Side-chain choices in a minibinder for glycolipid transfer protein

The target is glycolipid transfer protein from Aureobasidium melanogenum: MAAFPPGGTFFDTLKRSFTDVPVESGKIATTQFLEACESLTTLFDVLGSTAFKPVKSDMTGNIKKIRDRQLAAPVDSETLQDLVRNELATKKHTATEGLVWLNRALDFTAQALRQNLTNSGEEVSVSFRSAYGNTLSKHHSFMIKPIFSAAMSATPYRKDFYAKLGDDQARVEKELGVWLSSLENIVKILNDFLASKEAKW

The starting minibinder has 94 residues: SSIQEALLARLQQQAEDIEEALDELDPDNFPVLGPIIADMLRDFADTLYEFYRAGADPAVVARLKRRLTQFLERFANKLAPALGGKPSSFQDNQ

Computed backbone of the complex, before any changes:
């Protein structure tokens, strides 16, 4: 569902904003995090770009891996950190690996959008290519890199990109900035946690 | 304008070159030809952006963007059998 009222923005349509994901003592609430990630994937539906199909598909699959673990062990999965610790204790890593890849996609998305937001003369493709180099490219084989590089050639032009998020570009940019700040905080927490010995398998 | 005409002619030539390269592409030559085609697609997109910035007819720009999308789909589909046929395979298990 891509429609929003005149004067509204894409951010008004979110089932869960990253601004509403509880983070207590550095621990991220699993349910609300997954809802926020699902809401983020709808951004790619609104934009309707082939460039975002592989990212959306990858994110959706990894959300499912984490959700499946949560449903199988709900008490042990109330935070992402608990979910990881308890899964690894069972000598399984499906959801933990899914979280690693999901966080990489979140980091990629956050860096691309932040760079474009703060560089108003820059086209979206340049921002996404820069973010790719900083985040995903080091984890991709030489067979995957050309496909991803080609996909980023099909990003919307900047004007069209922001127009699809709302009629008032200044409001879109303000709300994007607030949403990004929360996303960036969560990515930083996950970057630190997933790099720690607790999250290794 | 003459600038728009030159850019459109370049886009047409680039599209023909991409068509030929995609026709030749297979899993065996992908390590060599894949990066080349990705660069050709980027060059096409860059030329198309110049065409757009030169004030080209928006309907023509939109048609060329759809053609770019079609090239990208063909490009990805040429590799899918070699990667196990999963279109969401951004993860490398090597």
């Amino acid at each position: 569902m891509a429609a929003f009222p005149p004067g509204g923005t894409f951010f008004d349509t979110l089932k869960r904003s990253f601004t509403d994901v509880p983070v207590e003592s550095g621990k991220i609430a699993t349910t609300q995090f997954l809802e926020a990630c699902e809401s983020l994937t709808t951004l790619f539906d609104v934009l309707g770009s082939t460039a975002f199909k592989p990212v959306k598909s990858d994110m959706t699959g990894n959300i499912k891996k984490i959700r499946d673990r949560q449903l199988a062990a709900p008490v042990d999965s109330e935070t992402l950190q608990d979910l990881v610790r308890n899964e690894l204790a069972t000598k399984k890593h499906t959801a933990t690996e899914g979280l690693v890849w999901l966080n990489r996609a979140l980091d990629f998305t956050a860096q691309a959008l932040r760079q474009n937001l703060t560089n108003s003369g820059e086209e979206v493709s340049v921002s996404f290519r820069s973010a790719y180099g900083n985040t995903l490219s080091k984890h991709h084989s030489f067979m995957i890199k050309p496909i991803f590089s080609a996909a980023m050639s099909a990003t919307p032009y900047r004007k069209d990109f922001y127009a699809k998020l709302g009629d008032d570009q200044a409001r879109v940019e303000k709300e994007l900035g607030v949403w990004l700040s929360s996303l960036e905080n969560i990515v930083k927490i996950l970057n630190d946690f997933l790099a720690s010995k607790e999250a290794k398998w | 304008s003459s600038i728009q005409e030159a850019l459109l002619a370049r886009l047409q030539q680039q599209a023909e070159d991409i068509e030929e390269a995609l026709d030749e592409l297979d899993p065996d030559n992908f390590p060599v030809l894949g990066p080349i085609i990705a660069d050709m697609l980027r060059d096409f997109a860059d030329t198309l952006y110049e065409f757009y910035r030169a004030g080209a007819d928006p309907a023509v720009v939109a048609r060329l963007k759809r053609r770019l999308t079609q090239f990208l789909e063909r490009f990805a589909n040429k590799l899918a059998p070699a990667l196990g046929g999963k279109p969401s395979s951004f993860q490398d298990n090597q």

The binder's second and third helices lie against a largely nonpolar stretch of the target, from Phe142 to Tyr157. Its tail loop reaches toward target Pro54, Asp58 and Trp101. None of these binders has been made or tested; structures and outcomes alike are computed.

Problem: Would you expect L79I with S88T to destabilise the complex?

Solution: No, predicted stability stays about the same. Binder Ile79 meets target Met143 and Ile147 just as leucine does, and Thr88 settles against target Pro54 without evident benefit. The starting design remains the running best.

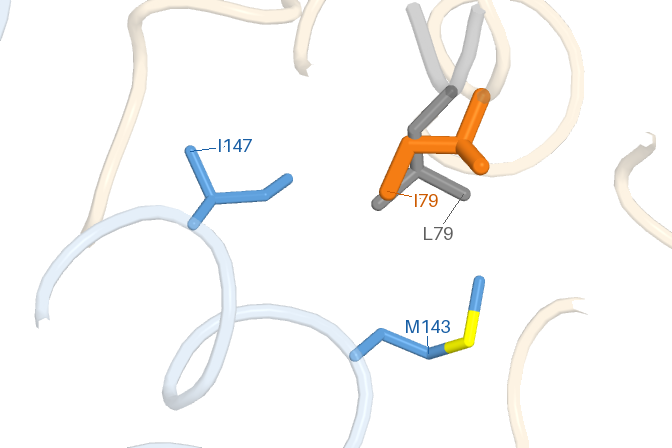
L79I beside target Met143 and Ile147, with the old side chain gray, the new one orange and target residues blue. Each close-up shows one of several predicted models, with close polar atoms joined by dashes; the text follows the consensus of the predictions, so the two can differ.

Problem: Should we expect A38V, R42A and E73K to boost binding?

Solution: No, expect a steep decline. In the running best, Ala38 rests on target Pro146, Arg42 lies against the like-charged target Arg129, and Glu73 grazes target Thr50. The mutant cannot be placed reliably on the target, so there are no new contacts to tell us which mutation is responsible.

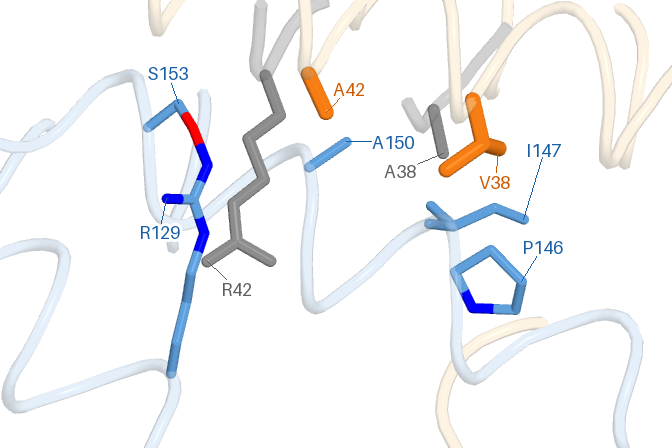
A38V and R42A, with target Arg129, Pro146 and Ala150.

Problem: Is L72A with S89L positive, negative or null for affinity?

Solution: Positive, by prediction, and this mutant becomes the running best. Binder Ala72 keeps target Ala150 but gives up Ala154, which binder Leu68 picks up. Where serine only brushes target Ile144, Leu89 lies against target Pro54 and Ile147. Covering that nonpolar patch plausibly helps, though we cannot separate the mutations. Binder Glu73 also gains a hydrogen bond to target Thr50.

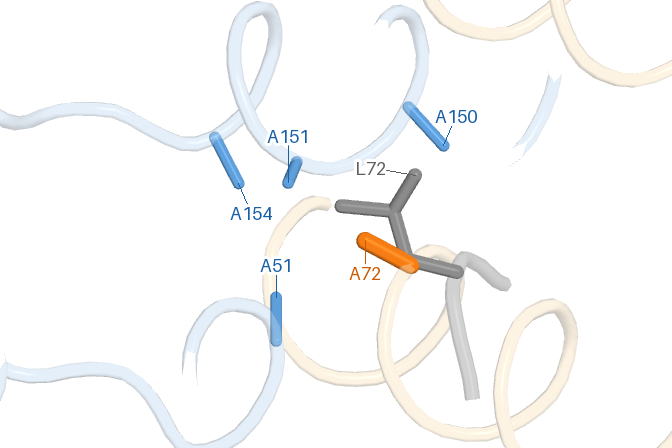
L72A among target Ala51, Ala150 and Ala154.

Problem: A colleague thinks the mutant with F30L and A45H binds more poorly than the running best. Is that true?

Solution: Yes, predicted binding is far poorer. Binder Phe30 spans target Met143, Pro146 and Ile147, whereas leucine reaches only Met143. His45 keeps alanine's contact with target Ser153, but the binder loses contacts nearby at target Ala154 and Tyr157. The bulkier histidine may be crowding this region.

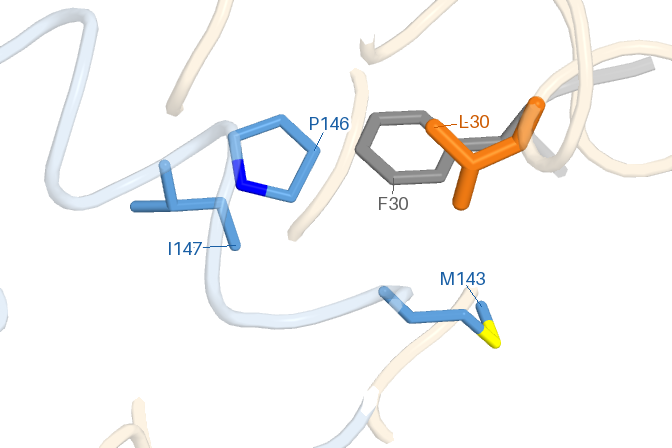
F30L with target Met143, Pro146 and Ile147.

Problem: How would you evaluate F75W with L89Y against the running best?

Solution: It is predicted to underperform badly. Binder Trp75 still touches target Pro146, Ile147 and Ala150, and Tyr89 still touches target Pro54 and Ile147. However, contacts from binder Phe30, Pro31 and Leu68 drop away, suggesting that one or both larger rings disturb the seating of the helices.

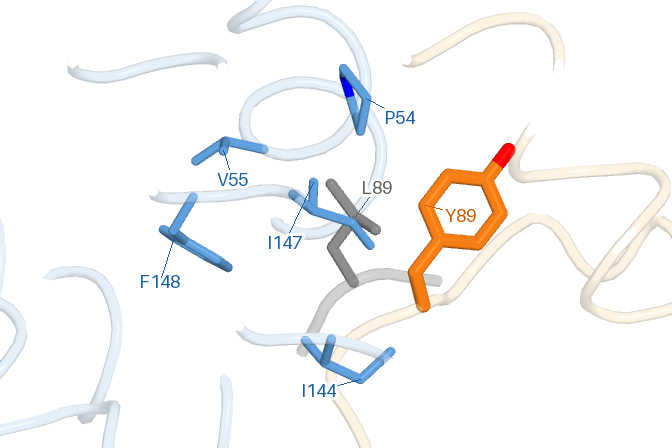
L89Y with target Pro54, Ile144 and Ile147.

Problem: Following P31E, K65R and L79M, how does binding compare with the running best?

Solution: Modelled binding is comparable. Binder positions 31 and 79 keep their target partners, Phe142 and Ile147. Arg65 retains lysine's contacts with target Thr155 and Tyr157 and adds a hydrogen bond to the backbone of target Ala154, while binder Glu73 loses its bond to target Thr50. We keep none of these mutations.

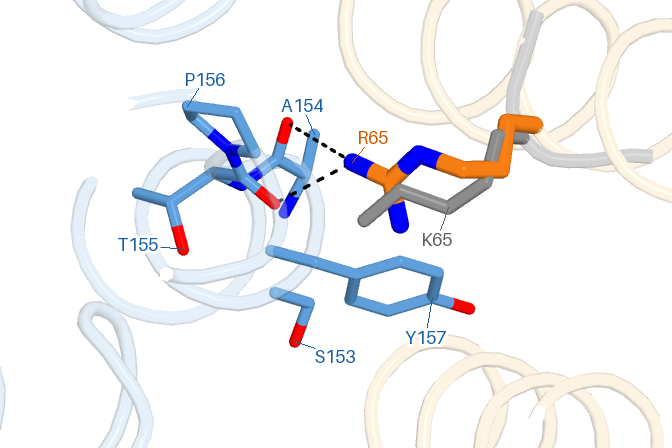
K65R near target Ala154, Thr155 and Tyr157.

Problem: Would you expect E73N with L83V to destabilise the complex?

Solution: No, computed stability hardly moves, and the running best stands. Binder Asn73 hydrogen-bonds to target Thr50 as glutamate does, so the charge seems dispensable. Val83 keeps target Ile144 and adds Met143, although the binder shifts position, which complicates the comparison.

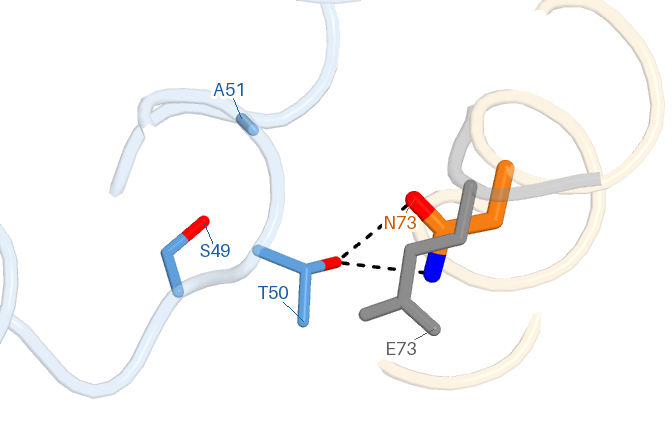
E73N beside target Ser49, Thr50 and Ala51.

Problem: Should we expect P31E, R42Q and L89I to boost binding?

Solution: No, expect little change, so the running best stays. Binder Gln42 still touches target Arg129, now without the like charge. Ile89 keeps target Pro54, trades Ile147 for Ile144 and makes a backbone hydrogen bond to Asp58. Glu31 loses proline's contact with target Phe142. Gains and losses may cancel.

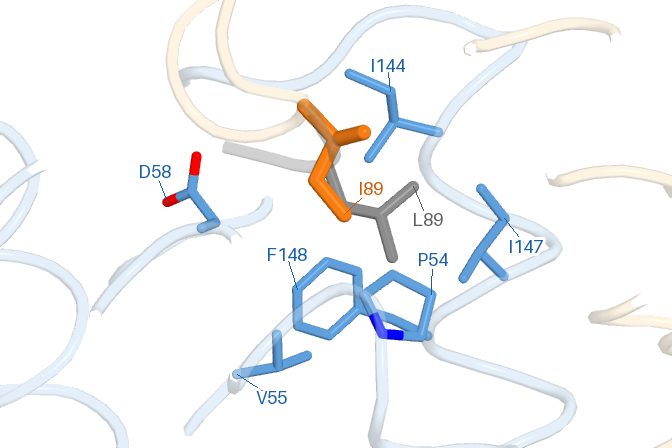
L89I with target Pro54, Asp58, Ile144 and Ile147.

Problem: Would you rate P35S with Q91G as positive, negative or null for affinity?

Solution: Null is the prediction, and neither mutation is kept. Binder Ser35 only skims target Pro146, where proline sits firmly, and Gly91 gives up target Trp101. Binder Asn93 now hydrogen-bonds to that tryptophan, so the tail may compensate by rearranging.

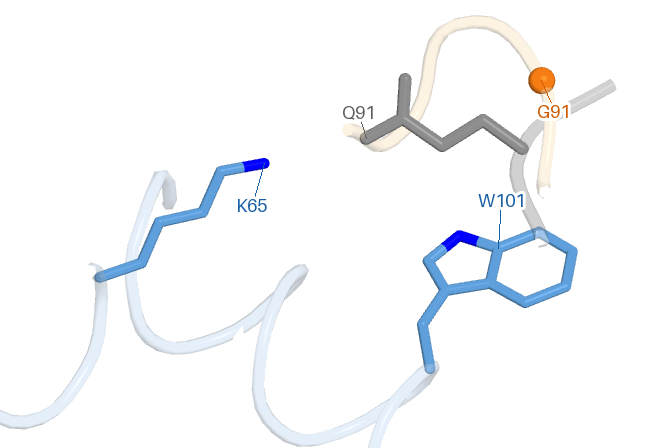
Q91G with target Lys65 and Trp101.

Problem: Our colleague suspects that P31V with T69S weakens binding. Do you agree?

Solution: No, predicted binding is comparable, leaving the running best unchanged. Binder Val31 replaces proline against target Phe142, one small nonpolar group for another. Ser69 loosens threonine's contact with target Ser49, while binder Glu73 gains a salt bridge to target Lys53.

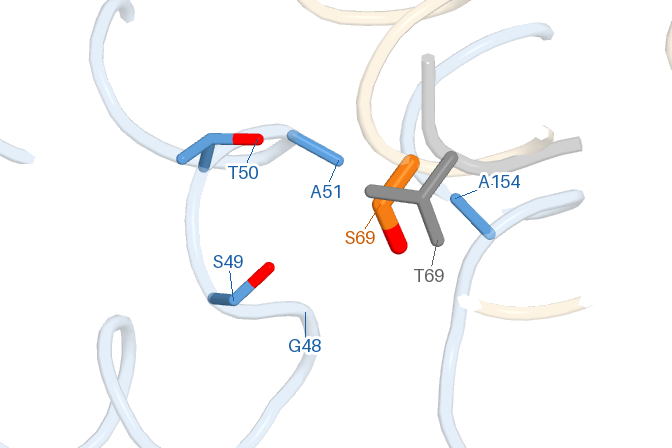
T69S near target Ser49, Thr50 and Ala154.

Problem: How would you evaluate F30A, A80I and D92S against the running best?

Solution: This mutant is predicted to outperform it slightly, and takes its place. Binder Ile80 reaches target Pro54, where alanine has no lasting contact, and Ser92 rests on target Trp101, which aspartate only grazes. These gains may offset Ala30 surrendering nearly all of phenylalanine's contacts. That the ring can go also casts suspicion on A45H in the earlier pairing with F30L.

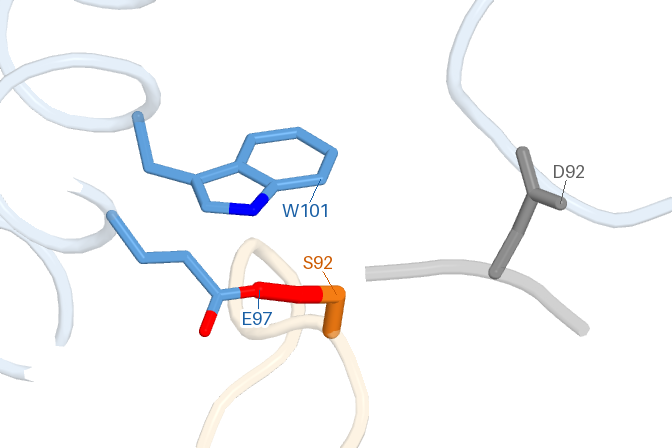
D92S with target Glu97 and Trp101, the old binder superimposed on the new pose.

Problem: Following A30W, P31H and I80D, how does the binder compare?

Solution: It is expected to bind comparably, and we leave these mutations behind. Binder Trp30 covers target Met143 and Ile147, His31 moves from target Met143 to Phe142, and Asp80 lets go of target Pro54. One nonpolar patch seems to be traded for another.

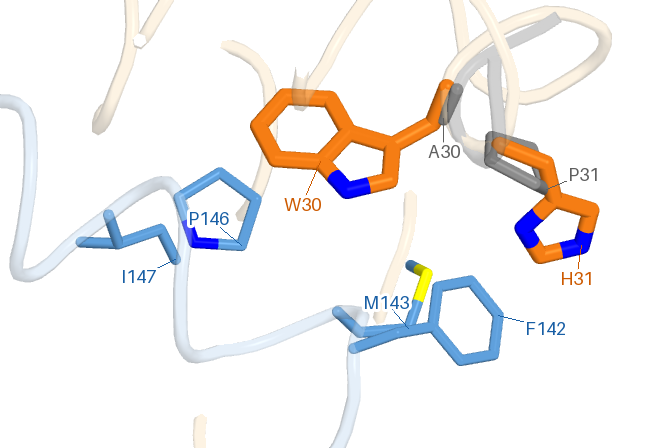
P31H and A30W with target Phe142, Met143 and Ile147.

Problem: Would you expect T69D with L79M to destabilise the complex?

Solution: No, it is predicted to be slightly stabilised, giving a new running best. Binder Thr69 only brushes the target, whereas Asp69 hydrogen-bonds to target Ser49 and the backbone of Thr50. A carboxylate suits such hydroxyl and amide donors. Met79 simply keeps leucine's contact with target Ile147, so aspartate is the likelier contributor, though it is never tried alone.

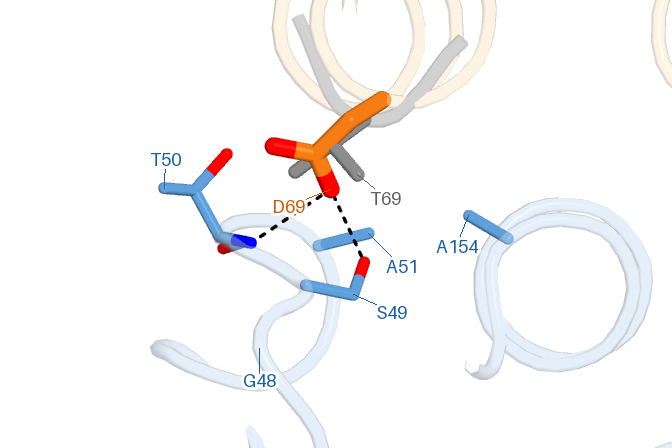
T69D beside target Gly48, Ser49 and Thr50.

Problem: Should we expect L68Y with F90H to boost binding?

Solution: No, expect much the same, and neither mutation is kept. Binder Tyr68 retains target Ala154, adds Ser153 and hydrogen-bonds to the backbone of Ala150. His90 exchanges phenylalanine's nonpolar contacts with target Val55, Ala105, Leu136 and Phe148 for hydrogen bonds to Asp58 and Asn62. The polar gains may balance the lost burial.

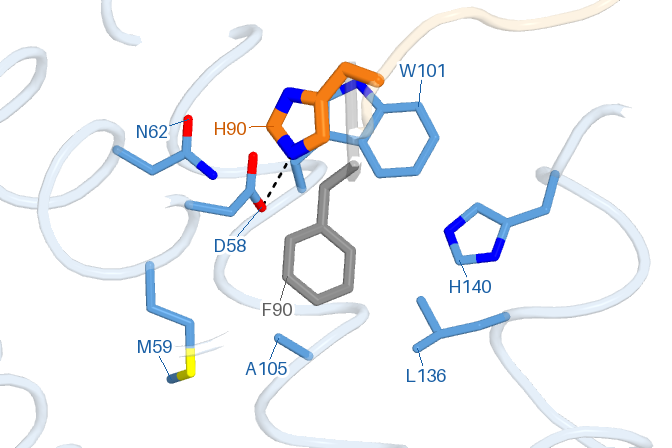
F90H among target Asp58, Asn62, Trp101 and Leu136.

The best design of the series carries F30A, T69D, L72A, L79M, A80I, S89L and D92S, and is predicted to bind far better than the start, with a confidently modelled interface: SSIQEALLARLQQQAEDIEEALDELDPDNAPVLGPIIADMLRDFADTLYEFYRAGADPAVVARLKRRLDQFAERFANKMIPALGGKPSLFQSNQ

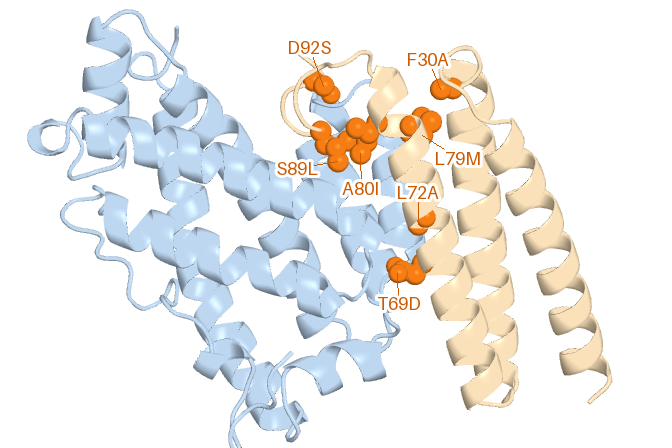
The whole final complex, target pale blue and binder pale orange, with side chains that differ from the start as orange spheres.

What, then, does this target want? The predictions favor nonpolar coverage of target Met143 to Ala154, with alanine at binder positions 38, 45 and 72, phenylalanine at 75, and medium hydrophobic side chains at 68, 79 and 83. Binder Tyr49, Tyr52 and Lys65 gather around target Tyr157. Near target Pro54, the favored design places aliphatic side chains at 80 and 89, while a ring at 90, phenylalanine or histidine, meets target Trp101. Hydrogen-bond acceptors at binder 69 and 73 suit target Ser49 and Thr50, and binder position 31 tolerates varied chemistry.

The predictions disfavor F30L with A45H, F75W with L89Y, and A38V with R42A and E73K. Each set enlarges a side chain already resting on the target, so added bulk at binder 38, 45, 75 or 89 deserves caution, although no single mutation is shown to be at fault.